Fitting a nanobody to an SprT-like protein

A greasy patch with a charged rim asks two things of a binder: cover the hydrocarbon closely, and leave each nearby charge either in water or with a polar partner. This site on the SprT-like domain-containing protein from Acholeplasma laidlawii poses that problem, with helices that display isoleucines and aromatic rings among lysines and acidic residues.

The target sequence is: MNNEKIIDIGTQIVSKILDFPIPELYIIEQSKLPNKEITGIYSFGENEIIFNEEWVNRSQWIEVIITVFHEMRHAYQGYCIRTKNRESAETIKAWESEINCYIMPSGKNNGIDDKSYLTQEIEIDAIAFAHWIVKKEFDLKTVIPDLIKKKVNEKIKTFEIIGITQINL

The starting nanobody is: QVQLVESGGGLVQSGDSLRLSCTASGRIDLFSLLGWYRQAPGKRRELVADIFGRTSTNYADSVKGRFTISRDNTKDTVYLQMNSLKPEDTAVYYCNAFNFDTDQNYWGKGTQVTVSS

A model of the two together, with the target as the first chain:
């Protein structure tokens, strides 16, 4: 699998669409990760994205690029917080507040921890963004957990409106 | 097995336009990454432009603003519109399709573009 090429393509797509710089990218052996169930993760503090090497190598390209879109949306959220730009002050404040109390995904299949992770607005935003791009580019649907489906669908509609009005289509 | 056939090359003068076409013998919508490469005499094959999915395009710096890649899935065809051609654009132009599911590259046989001063 040439999934490192997919990571490069996906990061460039989002950077171009949202007009912000690509963060540092690392592909790290699973044994060196704090949680071996991590697929990809953006660090708001370090402004970097880390991918699990074993997961990258074994996954289908579409799974990899969906994760890239998701994590790059988080990188954009971080960019907006640092620059106080591109989004409303209200949105930036809400994102920043949530990041300060961020709930990480469970490394164990604890439904309560996953529920707390999934219902965070920064996660709903990233899930919706990834779905929007995948639909736009490939006419495919992503899997959206039932728990958050209504909120994600509302957010997708927002991206569809922005996509209609963007000059750089 | 998919075959790619380029057309539209030729001899033109500096400042002219050409449109290259690449038609696939099979469904082009199965390829998420389509592109145009070129190779001038004595040089390595280089990326000119590619398109990922329906709209995500990338261009070599030397052709930005002059060349446009597009795809038409209903005709199983990818295009390269080349405007403001320069002698430095003289090369054999190759169509490429990449299948990420099978990790396979497909190449056309190429079409010659020659730009005289």
């Amino acid at each position: 699998m040439n999934n490192e090429k997919i990571i490069d393509i996906g990061t460039q797509i989002v950077s171009k669409i949202l007009d912000f710089p690509i963060p540092e990218l690392y592909i790290i052996e699973q044994s060196k990760l704090p949680n071996k169930e991590i697929t990809g993760i953006y660090s708001f503090g370090e402004n970097e994205i880390i991918f699990n090497e074993e997961w990258v190598n074994r996954s289908q390209w579409i799974e990899v690029i969906i994760t890239v879109f998701h994590e790059m949306r988080h990188a954009y959220q971080g960019y907006c917080i640092r620059t106080k730009n591109r989004e409303s002050a209200e949105t930036i404040k809400a994102w920043e507040s949530e990041i300060n109390c961020y709930i990480m995904p469970s490394g164990k299949n604890n439904g309560i921890d996953d529920k707390s992770y999934l219902t965070q607005e920064i996660e709903i935003d990233a899930i919706a963004f990834a779905h929007w791009i995948v639909k736009k580019e490939f006419d495919l649907k992503t899997v959206i957990p039932d728990l958050i489906k209504k909120k994600v669908n509302e957010k997708i509609k927002t991206f569809e409106i922005i996509g209609i009005t963007q000059i750089n289509l | 097995q998919v075959q790619l056939v380029e057309s539209g090359g030729g001899l033109v003068q500096s400042g002219d336009s050409l449109r290259l076409s690449c038609t696939a013998s099979g469904r082009i919508d199965l390829f998420s990454l389509l592109g145009w490469y070129r190779q001038a005499p004595g040089k390595r094959r280089e990326l000119v432009a590619d398109i990922f999915g329906r709209t995500s395009t990338n261009y070599a710096d030397s052709v930005k603003g002059r060349f446009t890649i597009s795809r038409d899935n209903t005709k199983d065809t990818v295009y390269l519109q080349m405007n403001s051609l320069k002698p430095e654009d003289t090369a054999v132009y190759y169509c490429n399709a990449f299948n990420f599911d099978t990790d396979q590259n497909y190449w056309g046989k190429g079409t010659q573009v020659t730009v005289s001063s």

Every structure and outcome here is a computational prediction, and none comes from a binding experiment. Residues are numbered sequentially along each chain, without an antibody numbering scheme. Each variant is compared with its parent, the best design up to that point.

At the start, the nanobody's Phe52, in the CDR2 loop, lies against target Ile6, Ile9, Ile13, Trp61, Ile65 and Phe138. Its neighbors Arg54, Thr55 and Ser56 all form hydrogen bonds with target Glu137. From CDR3, Phe100 covers target Lys5, Ile6, Ile9 and Trp61, while Asp101 makes a hydrogen bond to that same tryptophan.

The first variant changes leucine 33 to phenylalanine in CDR1 and is far inferior by the score. The leucine only grazes target Lys5 and Ile9, and with phenylalanine the complex has no reliable predicted arrangement. A rigid ring may fit awkwardly here, but there are no new contacts to test that idea against.

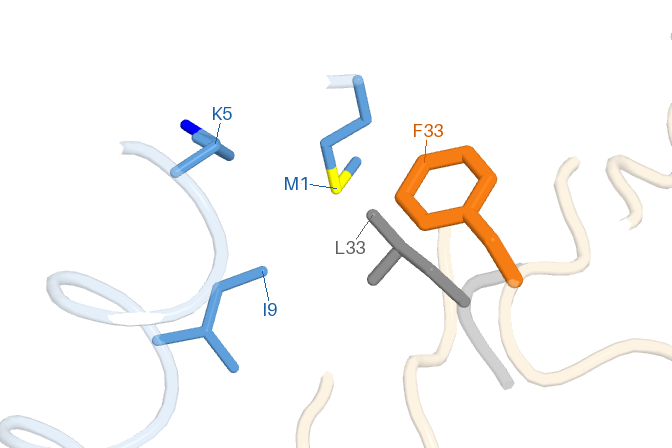
Leucine 33 to phenylalanine, with the old side chain in gray, the new one in orange, and target Met1, Lys5 and Ile9 in blue. Only one of the repeated predictions is pictured each time, with dashes for its possible hydrogen bonds; the discussion ignores those that don't recur across predictions.

Pairing arginine 54 to tyrosine in CDR2 with aspartate 101 to valine in CDR3 is computed to be strongly unfavorable. In the parent, Arg54 bonds through its backbone to target Glu137 and forms a salt bridge with target Asp139, while Asp101 bonds to target Trp61. Tyrosine cannot supply the charge, nor valine the side-chain hydrogen bond. The variant cannot be placed with confidence, and either mutation could be responsible.

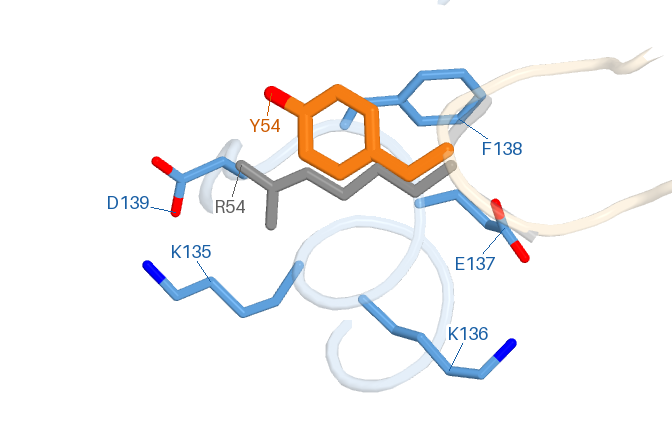
Arginine 54 to tyrosine, beside the target stretch from Lys135 to Asp139.

Serine 56 to threonine in CDR2, together with aspartate 101 to glycine, is inferior by the score. Threonine keeps serine's contacts with target Ile13 and Glu137 and adds a backbone hydrogen bond to the latter, but glycine gives up the bond to target Trp61. The nanobody's Phe52 also trades target Ile6 for Phe69 and Glu137, and its Phe100 leaves target Lys5. The lost tryptophan bond is a plausible cost, though the two mutations are not separated.

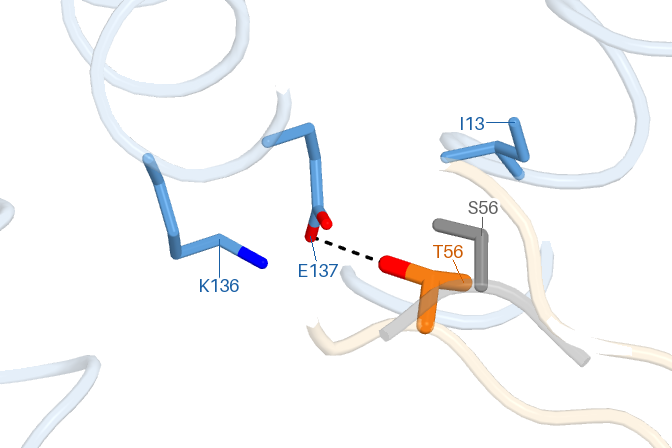
Serine 56 to threonine, with target Ile13, Lys136 and Glu137.

Changing phenylalanine 31 to glycine in CDR1 is computed to be favorable. The ring has no lasting contact with the target, and the glycine merely brushes target Trp61. Next door, however, the nanobody's Leu30 gains contact with target Phe138, suggesting that a smaller, more flexible residue lets the loop settle differently. The gain comes even though Phe52 loses target Ile13 and Ile65, and Thr55 loses its bond to target Lys136. This variant becomes the parent.

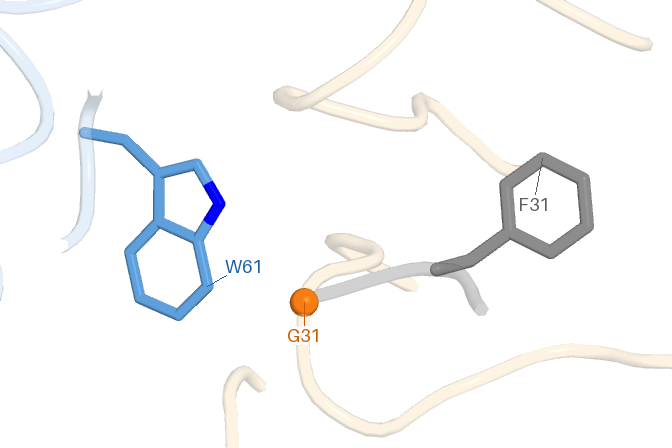
Phenylalanine 31 to glycine near target Trp61, with the old binder laid onto the new pose.

Aspartate 103 to glutamate, in CDR3, is computed to be neutral. Both acids only skim target Asn2, so the extra methylene appears to reach nothing useful. The parent keeps its aspartate.

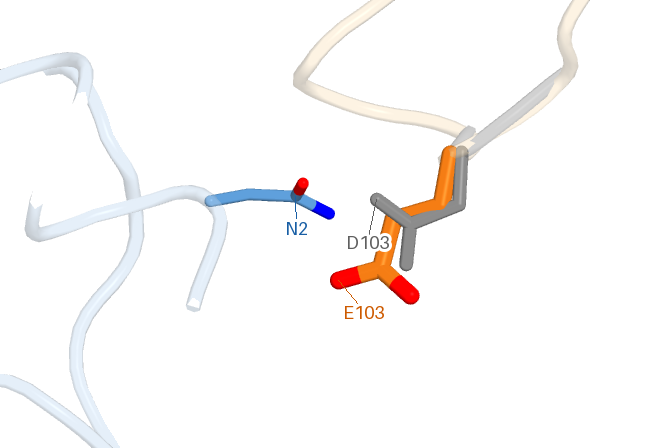
Aspartate 103 to glutamate, next to target Asn2.

Two CDR3 mutations, phenylalanine 98 to isoleucine and phenylalanine 100 to tyrosine, give a variant that is inferior by the score. Position 98 makes no consistent contact in either form. At position 100 the ring stays on target Ile6 and Trp61 but exchanges target Lys5 for Met1. The added hydroxyl may suit this largely nonpolar spot poorly, although the pair alone cannot establish that.

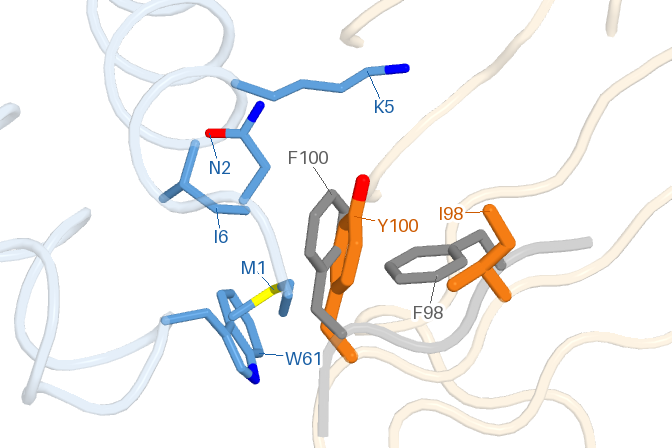
Phenylalanine 100 to tyrosine and phenylalanine 98 to isoleucine, with target Met1, Asn2, Lys5, Ile6 and Trp61.

With glycine 53 to asparagine, in CDR2, the computed effect is very unfavorable. The glycine lightly touches target Glu137 and Phe138, and the asparagine variant yields no trustworthy pose. Lying between the nanobody's heavily engaged Phe52 and Arg54, this position may lack room for a side chain or need a backbone shape that glycine adopts most easily.

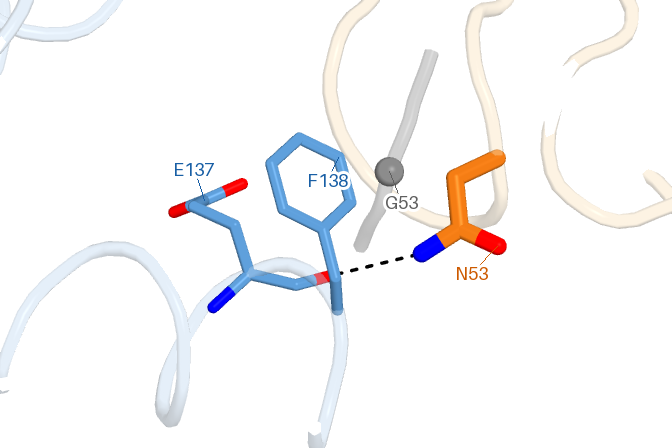
Glycine 53 to asparagine, with target Glu137 and Phe138.

Leucine 30 to tyrosine in CDR1, combined with phenylalanine 98 to isoleucine, is superior by the score. Where the leucine touches target Phe138 and Asp139, the tyrosine rests on Phe138 alone, and Ile98 makes a contact with target Lys5 that the parent's ring lacks. The nanobody's Thr55 and Ser56 gain hydrogen bonds to target Lys136 and Glu137, respectively. Packing between two aromatic rings is an appealing explanation, but the credit belongs to the pair, and both mutations pass into the new parent.

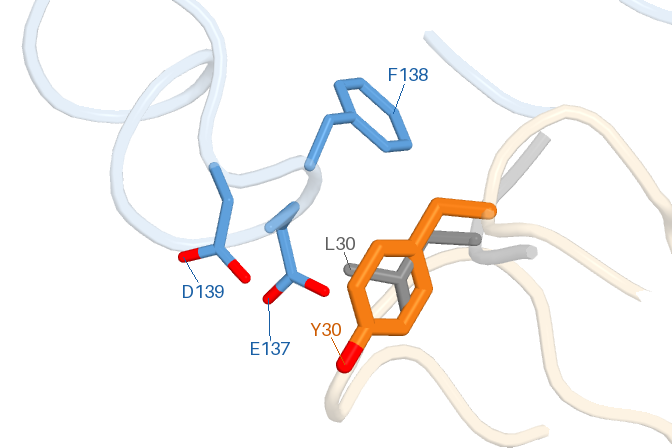
Leucine 30 to tyrosine, with target Glu137, Phe138 and Asp139.

Taking tyrosine 30 to glutamine is computed to be highly unfavorable. The glutamine leaves target Phe138 for Trp61, and CDR2 loses hydrogen bonds to target Lys16, Lys136 and Glu137. New contacts, including those from the nanobody's Asp101 to target Gln60 and Trp61, do not compensate. A sizable nonpolar surface at position 30 seems to help keep the neighboring loop seated.

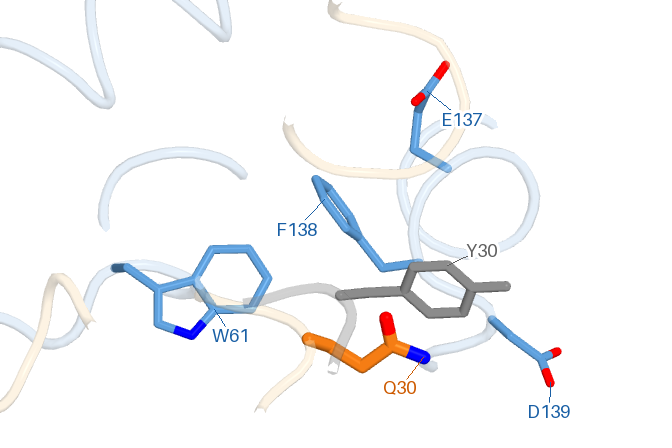
Tyrosine 30 to glutamine, among target Trp61, Glu137, Phe138 and Asp139.

A CDR1 variant carrying glycine 31 to alanine and leucine 33 to tyrosine is inferior to the parent by the score. Both positions go from glancing contact to real packing, Ala31 against target Trp61 and Tyr33 against target Lys5 and Ile9. The contacts therefore do not explain the loss, a reminder that touching more of the target need not improve a design.

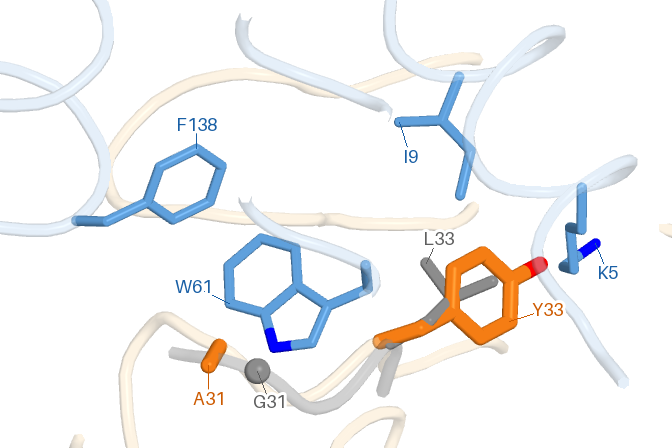
Leucine 33 to tyrosine and glycine 31 to alanine, with target Lys5, Ile9, Trp61 and Phe138.

Serine 56 to isoleucine comes out superior by the score. The serine touches target Ile13 and bonds to Glu137. Isoleucine gives up that bond but packs against both residues and reaches Ile167 and Leu169 in the target's C-terminal tail. Alongside it, the nanobody's Thr55 meets target Thr165 and pairs backbone to backbone with target Ile167, while Tyr30 adds contact with target Asp139. Gathering these aliphatic side chains together probably outweighs the loss of hydrogen bonds to target Lys16 and Lys136 and of Phe100's contact with target Ile9. Ile56 is carried forward.

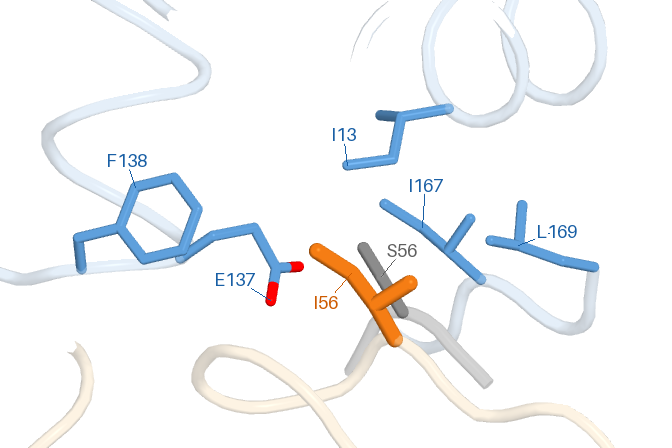
Serine 56 to isoleucine, with target Ile13, Glu137, Phe138, Ile167 and Leu169.

On its own, phenylalanine 100 to tyrosine is far inferior by the score. The ring keeps target Ile6 and Trp61 but leaves Asn2 and Lys5 for Met1. The nanobody also loses the bond from Asp103 to target Asn2 and the contact from Thr55 to target Gln166. Here the cost traces to a single hydroxyl, which may displace the ring because it needs room and a polar partner. It may also account for the earlier result when this mutation was paired with Ile98.

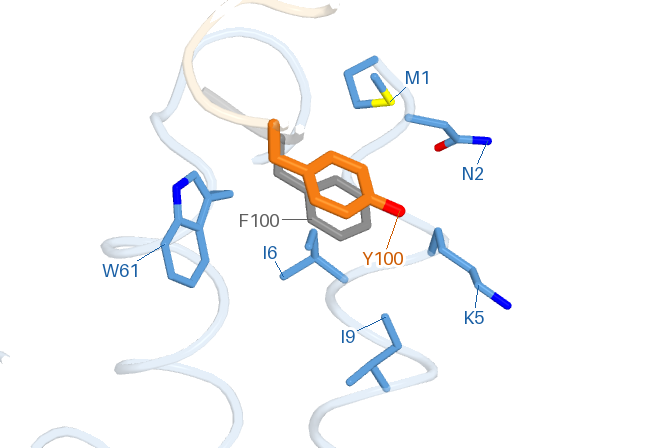
Phenylalanine 100 to tyrosine, with target Met1, Asn2, Lys5, Ile6, Ile9 and Trp61.

Aspartate 101 to asparagine leaves the score essentially level. The amide bonds to target Trp61 as the carboxylate does, which suggests that the hydrogen bond matters more than the charge. The parent is unchanged.

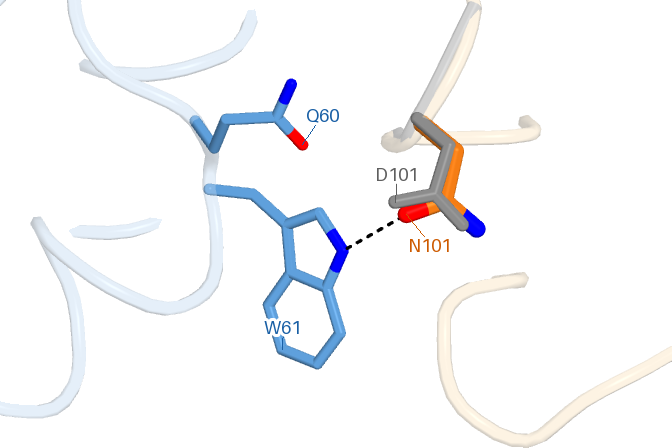
Aspartate 101 to asparagine, beside target Gln60 and Trp61.

Together, tyrosine 30 to histidine and isoleucine 56 to proline are computed to be sharply unfavorable. Histidine stays on target Phe138 and bonds to its backbone, but loses target Asp139. Proline gives up all of the isoleucine's packing and makes a backbone hydrogen bond to target Lys16. The whole pose shifts, with Arg54 losing its backbone pairing with target Glu137 and Thr55 moving from target Thr165 to Ile13. Proline's constrained backbone could be distorting CDR2, though histidine may share the blame.

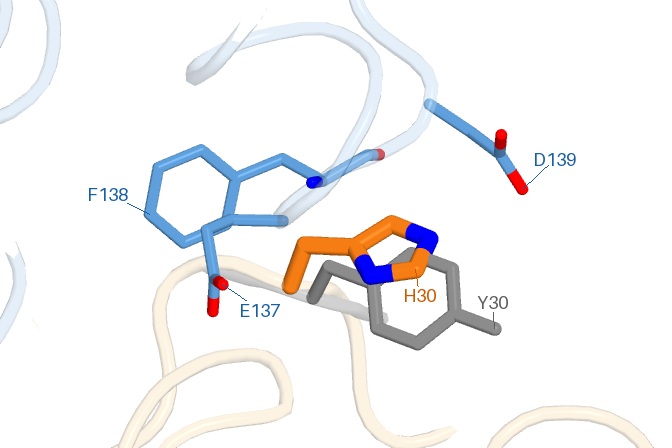
Tyrosine 30 to histidine, with target Glu137, Phe138 and Asp139.

Asparagine 58 to serine in CDR2, with isoleucine 98 to valine, is about equal to the parent by the score. Either residue at position 58 just brushes target Leu169. In this parent Ile98 only grazes target Asn2 and Lys5, and valine keeps a faint touch on Asn2. Trimming such marginal side chains apparently costs little, and neither mutation is kept.

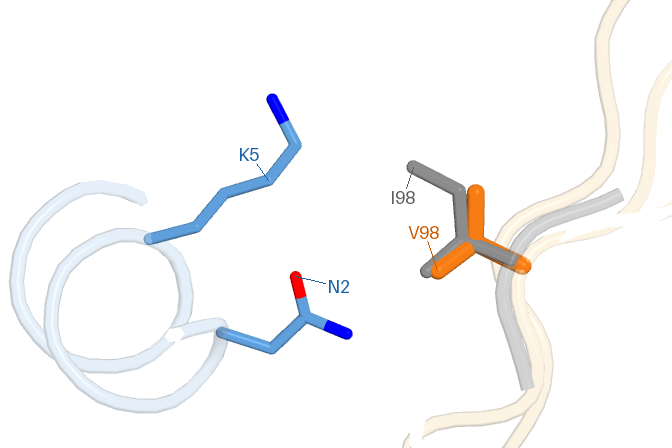
Isoleucine 98 to valine, near target Asn2 and Lys5.

The best design overall carries leucine 30 to tyrosine, phenylalanine 31 to glycine, serine 56 to isoleucine and phenylalanine 98 to isoleucine. It is far superior to the start by the score, and its interface is predicted with confidence.

Its sequence is: QVQLVESGGGLVQSGDSLRLSCTASGRIDYGSLLGWYRQAPGKRRELVADIFGRTITNYADSVKGRFTISRDNTKDTVYLQMNSLKPEDTAVYYCNAINFDTDQNYWGKGTQVTVSS

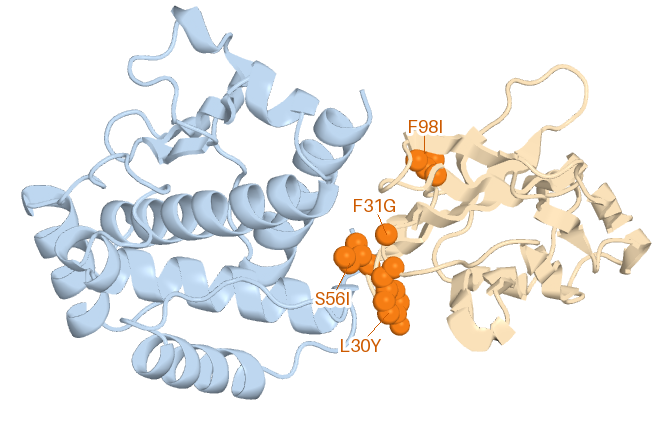
The whole final complex, with the target in pale blue, the binder in pale orange, and side chains that differ from the start as orange spheres.

The predictions favor a binder that covers the target's nonpolar center, around Ile6 and Trp61, with phenylalanines at positions 52 and 100. They also favor tyrosine at position 30 against target Phe138, and a branched aliphatic side chain at 56 that joins target Ile13 to Ile167 and Leu169. Polar contacts frame this core: the binder's Arg54 and Thr55 hold target Glu137, its Thr55 and Thr57 pair with the backbone of the target's tail, and aspartate or asparagine at 101 bonds to target Trp61.

Binder positions 58, 98 and 103 tolerate the conservative changes tried, while 31 and 53 fare best as glycine. The predictions argue against tyrosine at 100, glutamine at 30 and an aromatic ring at 33. Proline at 56, tyrosine at 54, and valine or glycine at 101 also look worth avoiding, with less certainty because each appears only alongside another mutation.